Engineer: The target is an IS200-like transposase domain-containing protein from Gammaproteobacteria, possibly a single domain of it, and the binder is a nanobody.

Target sequence: MVRYRRDYSPGASYFFTLILLDRQSNYLTKYINHLSNAFRTVRAKANFTTHAIVVLPDHIHCIWQLPFDDSEYSKRIRLIKTYFTQSLLKLNIPLKKNNRGNVNLWQNRFWEHRIRDDGDLQTHVDYIHYNPVKHGYVKSPIEWPYSTIHRFIKNGVIDDTWGASN

Starting nanobody: QVQLVESGGGLVQAGDSLRLSCAASGRTDRISIMGWFRQAPGKERERVASIFITNGNTDYADSVKGRFTISRDNAKRTLYLQMNTLKPEDTAVYYCAAKFSSGPTYWGQGTQVTVSS

Co-folded model of the target and the binder:
Amino acid sequence: MVRYRRDYSPGASYFFTLILLDRQSNYLTKYINHLSNAFRTVRAKANFTTHAIVVLPDHIHCIWQLPFDDSEYSKRIRLIKTYFTQSLLKLNIPLKKNNRGNVNLWQNRFWEHRIRDDGDLQTHVDYIHYNPVKHGYVKSPIEWPYSTIHRFIKNGVIDDTWGASN
Amino acid sequence: QVQLVESGGGLVQAGDSLRLSCAASGRTDRISIMGWFRQAPGKERERVASIFITNGNTDYADSVKGRFTISRDNAKRTLYLQMNTLKPEDTAVYYCAAKFSSGPTYWGQGTQVTVSS
Repeated sequence: MVRYRRDYSPGASYFFTLILLDRQSNYLTKYINHLSNAFRTVRAKANFTTHAIVVLPDHIHCIWQLPFDDSEYSKRIRLIKTYFTQSLLKLNIPLKKNNRGNVNLWQNRFWEHRIRDDGDLQTHVDYIHYNPVKHGYVKSPIEWPYSTIHRFIKNGVIDDTWGASN
Repeated sequence: QVQLVESGGGLVQAGDSLRLSCAASGRTDRISIMGWFRQAPGKERERVASIFITNGNTDYADSVKGRFTISRDNAKRTLYLQMNTLKPEDTAVYYCAAKFSSGPTYWGQGTQVTVSS
């Protein structure tokens, strides 16, 4: 039976989850400026825009919009991982090594989901912005600094009580 | 739903300039990326230029870099393509395109640009 091939519609949006190998580490938030620089560097070479993002100590959730004629998200993710890892090595941060002696900061696999419709987009945006509460880092989403929720509030998309317990 | 209507095409001589316009209507607040494509007789449709709505970043095909400029006017909901130093090789039907974060690409009807030597 022939299965439907992956949809290569240019300009699609995707939800991604990138995870560090050491789930107890805090490298992503501790070195947020180096992570931001890695994103900026890759965007300059292979353009995209971020609709929403949250950075947790050990993982990232984000939604990207790709260019019209481009579906090369794997290349962009690989480069972000590489540039961030190189930044940490230059700081002499002790990083775990794999069986072959190579630094292995990130889980090899990342998770991707093509955004299918407006409801799907909203569900994943909500998941992104609520994620720090879900993991128990904060009691309200607005308390987490490494999040696009603050831009959504500033732009009037949601109010500052969104996702609060009270 | 977005509706796109191109204008500004025509017949010009090599070295001339043209400015294409694309008026967008409908759910324009949902557009994530816009662009210009072109299709010459017997060739595949190719991207000419694109612009991300949220940050204004642009991309250009190598064949038009330095000669063409994509821009938009948010107040008028209009996309522009300024085409300078036109060459016979730029002869094509030019299409405006828009895409939401999800779903299909919306296309205009196209506008003919013909560049004579």

Where is the site?

Analyst: It spans strands, loops and nearby helices. Numbered sequentially along each chain, not by an antibody scheme, binder Ile33, Phe37, Ser50, Ala97 and Lys99 surround target Phe68, while binder arginines pair with target Asp69 and Asp118. Every structure and outcome here is computed, and none is measured.

Engineer: Tell me whether T105D affects binding.

Analyst: It seems to: predicted binding weakens sharply. Thr105 in CDR3 grazes target Phe68, and with aspartate no reliable pose emerges. A charge beside that ring may be costly to shield from water.

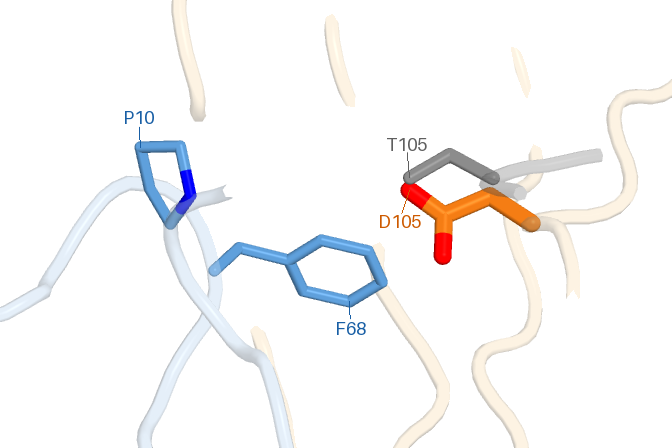
T105D near target Pro10 and Phe68, with the old side chain gray, the new one orange and target residues blue. Dashes in these pictures mark polar contacts in a single prediction; the description keeps to bonds found in a majority of the models.

Engineer: How's binding affected by T54L+K99R?

Analyst: Positively, in the prediction, making this the current lead. In CDR3, Arg99 keeps lysine's packing against target Gly11 and Phe68 and adds a hydrogen bond to the target's Pro10 backbone, plausibly through arginine's extra donors. CDR2's Leu54 skims target Thr49, as threonine does, plus Thr50 and Arg151. Binder Phe100 gains a backbone bond to target Gln65, though some other contacts go. Neither mutation can be credited alone.

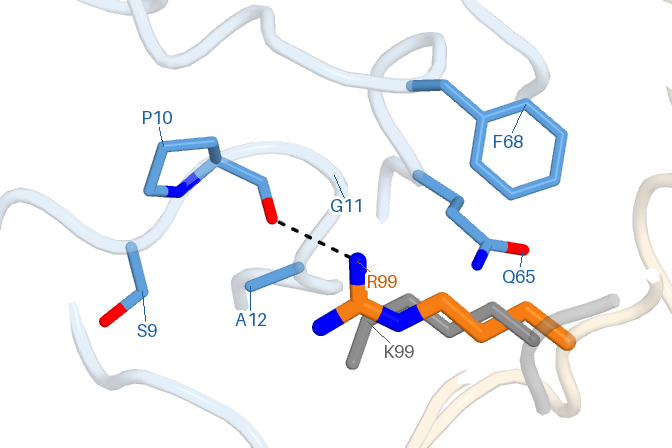
K99R among target Pro10, Gly11 and Phe68.

Engineer: Judge the F52Y+A97G variant: does binding drop?

Analyst: Yes, predicted binding drops steeply, and the pose is uncertain. CDR2's Phe52 lies across target residues 47–49 and 65–67, while CDR3's Ala97 meets target Phe68. The added hydroxyl may fit poorly, or the lost methyl may leave a gap.

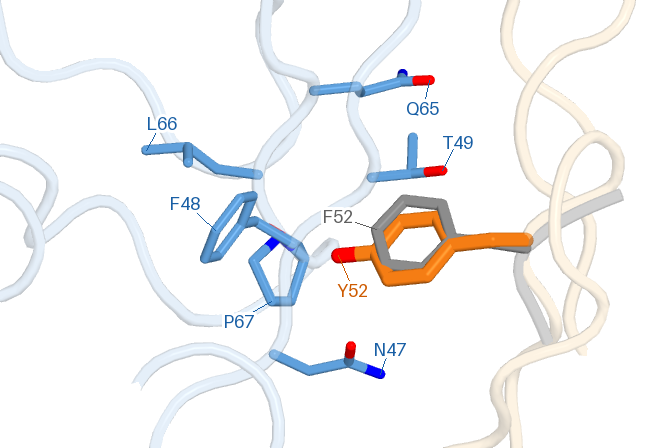
F52Y against target Asn47 to Thr49 and Gln65 to Pro67.

Engineer: Does I33K+D59S compromise recognition?

Analyst: Yes, modelled recognition suffers badly, with no dependable pose. In the current lead, CDR1's Ile33 rests against target Pro67 and Phe68, and CDR2's Asp59 hydrogen-bonds to target Asn47 and contacts Pro67. Either burying lysine's charge or shortening residue 59 could be responsible.

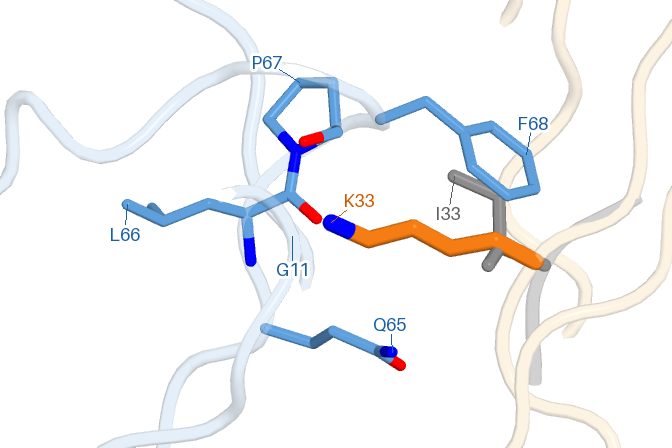
I33K laid onto the earlier design's pose, near target Pro67 and Phe68.

Engineer: Does binding get worse or better with F52L?

Analyst: Much worse, by the prediction, and the binder cannot be placed with confidence. Leucine is still hydrophobic, so the six target residues around binder Phe52 probably need its broad, flat ring.

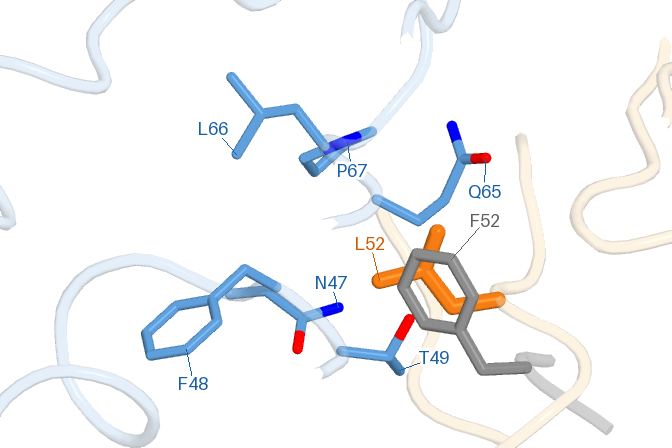
F52L beside target Phe48, Leu66 and Pro67.

Engineer: Tell me whether M34L+F52T affects binding.

Analyst: It seems to: computed binding is far weaker, with no settled pose. CDR1's Met34 only brushes target Phe68. Small, polar threonine probably cannot cover the surface under binder Phe52, though Leu34 may contribute too.

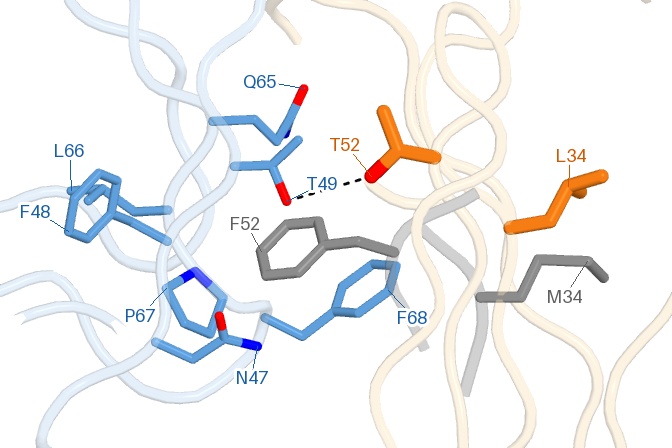
M34L+F52T near target Phe48, Pro67 and Phe68.

Engineer: How's binding affected by A97R?

Analyst: Very negatively, in the prediction, which yields no trustworthy pose. Binder Ala97 sets just a methyl against target Phe68, and there is probably no room for a long, charged side chain.

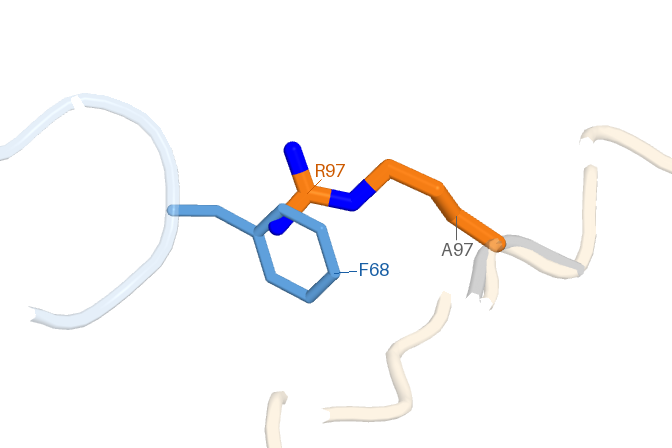
A97R laid onto the earlier design's pose, beside target Phe68.

Engineer: Judge R30H: does binding drop?

Analyst: Yes, predicted binding drops a long way. CDR1's Arg30 forms a salt bridge with target Asp118, whereas histidine, shorter and mostly neutral, finds no lasting contact. Binder Phe100 also loses its bond to target Gln65. Binder Arg27 takes up a bridge to that aspartate, apparently without compensating.

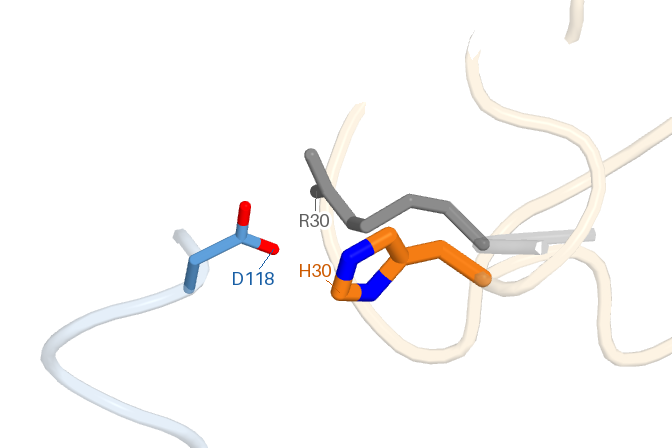
R30H beside target Asp118.

Engineer: Does I33E compromise recognition?

Analyst: Yes, predicted recognition weakens. Glutamate keeps the packing against target Pro67 and Phe68 and even hydrogen-bonds to the latter's backbone, while binder Arg99 shifts its bond from target Pro10 to Leu66. Burying a charge on this nonpolar patch probably costs more than the new bond repays.

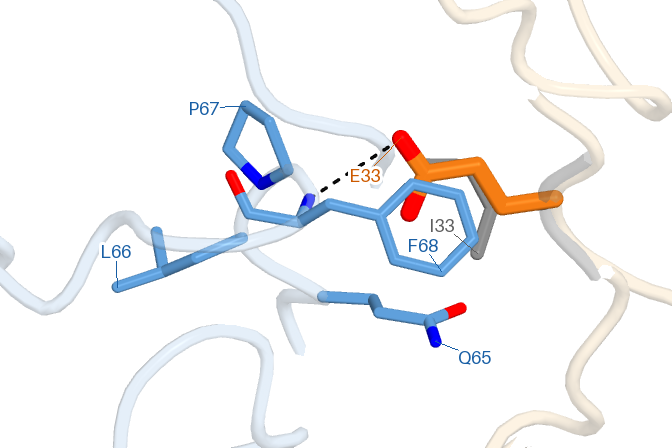
I33E against target Pro67 and Phe68.

Engineer: Is binding worse or better with S32H+S102H?

Analyst: Far worse, as modelled. CDR1's residue 32 moves its hydrogen bond from target Gln65 to Ser13, and CDR3's residue 102 moves from target Asp117 to Arg114. Binder Asn57, Phe100 and Ser101 all lose hydrogen bonds, suggesting that one or both bulkier rings dislodge the interface.

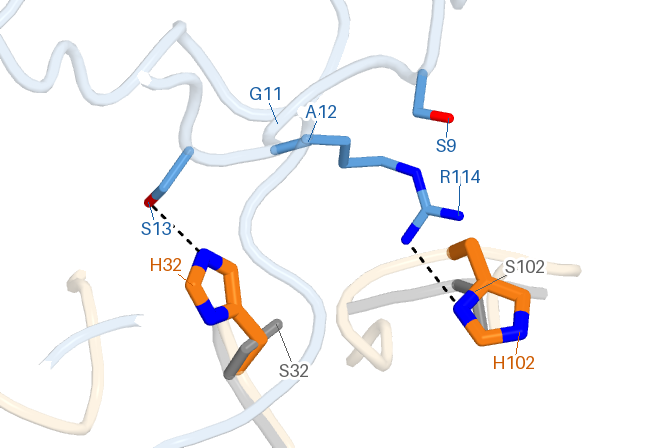
S32H+S102H near target Ser13 and Arg114, with the old binder laid onto the new pose.

Engineer: Tell me whether N57T+D59N affects binding.

Analyst: It seems to: predicted binding weakens greatly. In CDR2, Thr57 preserves the hydrogen bond to target Asn47, but Asn59 loses aspartate's hold on that residue, retaining only target Pro67. The carboxylate may matter, although this pair cannot isolate it.

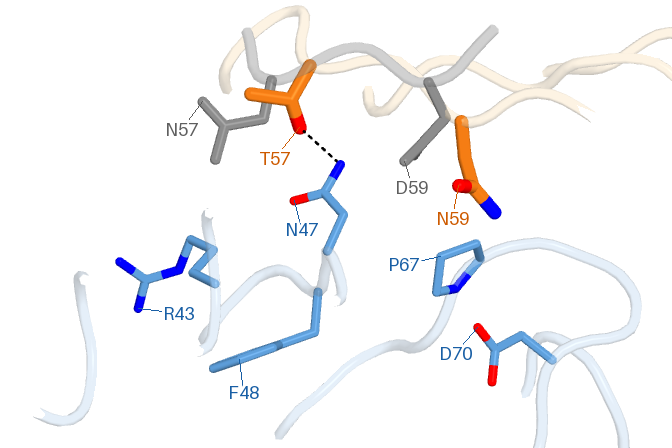
N57T+D59N near target Asn47 and Pro67.

Engineer: How's binding affected by S101A?

Analyst: Positively, by the prediction, so it joins T54L+K99R in the current lead. This CDR3 residue bonds to target Ser13 through its backbone, which needs no hydroxyl. Alanine keeps that bond and adds packing against target His51, suggesting a spot suited to a small nonpolar group.

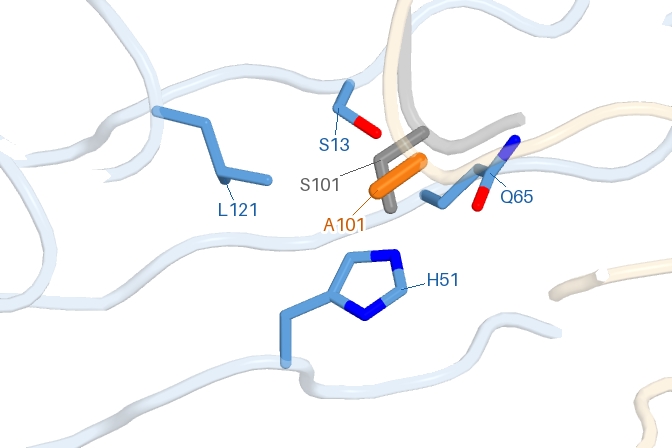
S101A near target Ser13 and His51.

Engineer: Judge R30K+L54T: does binding drop?

Analyst: Yes, it is predicted to drop. The restored binder Thr54 hydrogen-bonds to target Thr49, which leucine only skims, but binder Lys30 loses the bridge to target Asp118. Together with R30H, this suggests arginine's reach and geometry matter, though the reversion may share the blame.

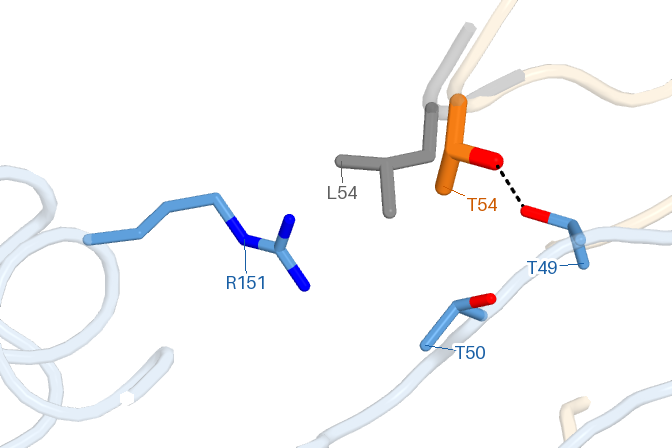
L54T near target Thr49, Thr50 and Arg151.

Engineer: Does S50T+T105S compromise recognition?

Analyst: Yes, severely, in the prediction. Yet CDR2's residue 50 still lies against target Phe68, and CDR3's residue 105 still grazes it. Binder Asp59 leaves target Pro67, while binder Leu54 settles against target Arg151. These small shifts don't explain so large a loss.

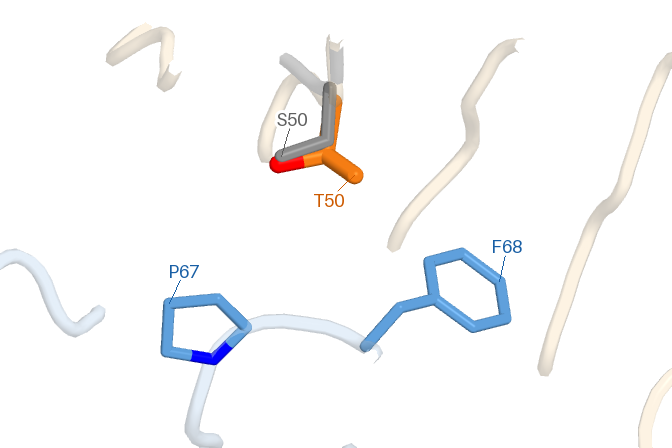
S50T beside target Pro67 and Phe68.

Engineer: Does binding get worse or better with R30P+F52L?

Analyst: Much worse, as computed, with no convincing pose. Proline cannot replace arginine's bridge to target Asp118 and may distort CDR1, while F52L is already damaging alone.

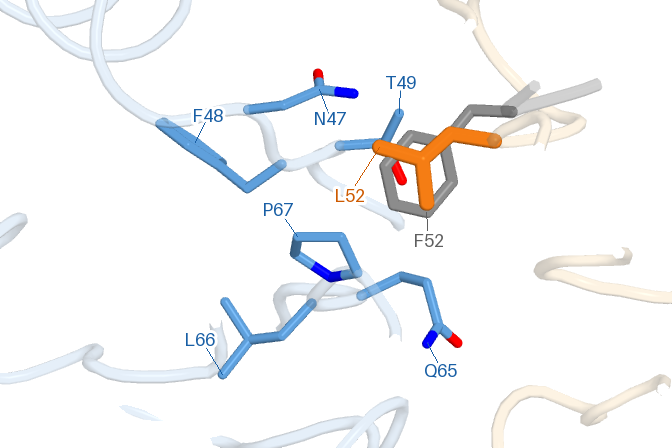
F52L among target Asn47 to Thr49 and Gln65 to Pro67.

Engineer: Tell me whether T58D affects binding.

Analyst: It doesn't appear to: predicted binding is about level, and the current lead stays. Either side chain at this CDR2 position only brushes target Asn47, so the charge probably remains in water, despite some reshuffling of other contacts.

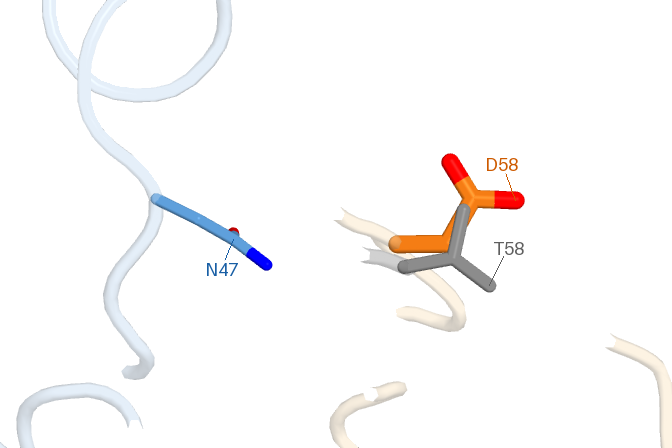
T58D beside target Asn47.

Engineer: How's binding affected by A101D?

Analyst: Very negatively, as modelled. Aspartate keeps the backbone bond to target Ser13 but trades target His51 for Leu121, a hydrophobic neighbor that probably suits a charge poorly. Framework Arg47 also loses its salt bridge to target Asp69.

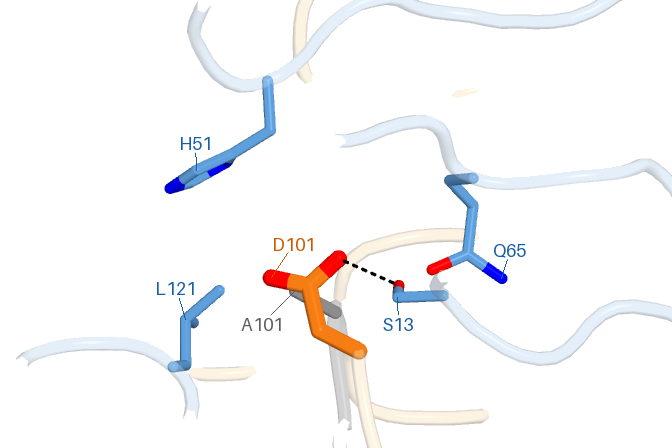
A101D near target Ser13, His51 and Leu121.

Engineer: Judge N57Q: does binding drop?

Analyst: No, predicted binding holds steady, and the mutation is not carried forward. The longer CDR2 amide moves its hydrogen bond from target Asn47 to Arg43 and lies against both, apparently an even trade.

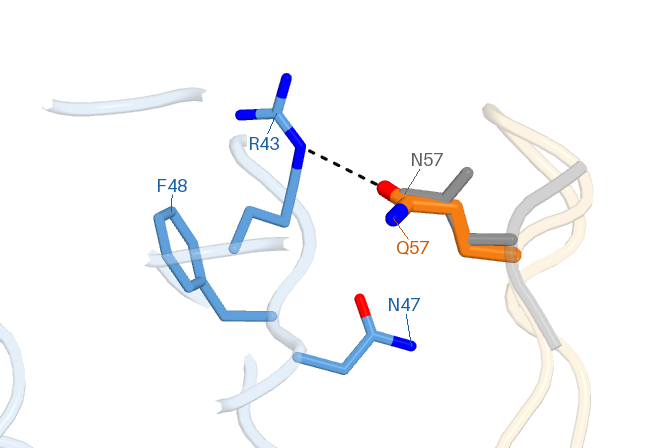
N57Q near target Arg43 and Asn47.

Engineer: Which design is best overall?

Analyst: The one carrying T54L+K99R+S101A. It is predicted to bind far better than the start, with a confidently modelled interface.

Final nanobody: QVQLVESGGGLVQAGDSLRLSCAASGRTDRISIMGWFRQAPGKERERVASIFILNGNTDYADSVKGRFTISRDNAKRTLYLQMNTLKPEDTAVYYCAARFASGPTYWGQGTQVTVSS

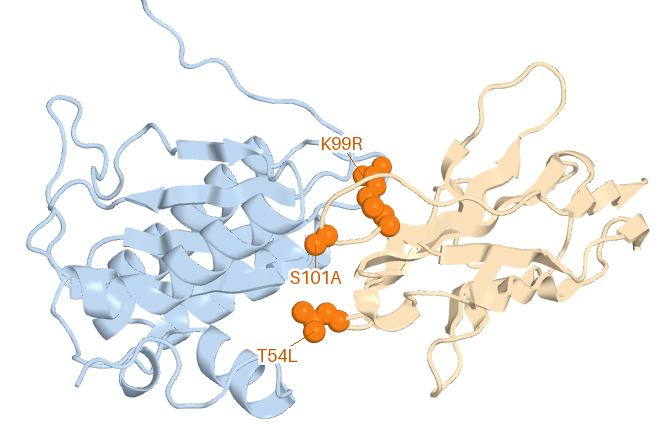
The whole final complex, with the target pale blue, the binder pale orange and the side chains changed by T54L+K99R+S101A as orange spheres.

Engineer: What does this target want from a binder?

Analyst: The predictions favor a close-fitting, largely nonpolar center: binder Phe52 across target residues 47–49 and 65–67, with binder Ile33, Phe37 and the small Ser50 and Ala97 around target Phe68. Farther out, they favor binder Arg30 and Arg47 pairing with target Asp118 and Asp69, and binder Asp59 bonding to target Asn47. In CDR3, the favored design has Arg99 reaching the target backbone at Pro10 and Gly11, and a compact Ala101 against target His51.

Binder positions 57 and 58 appear to allow some polar variation. The predictions argue against replacing binder Phe52 or Arg30, against charges at binder positions 33, 97, 101 and 105, and against enlarging 32 and 102 together. Around target Phe68, even a pair of conservative mutations can be costly.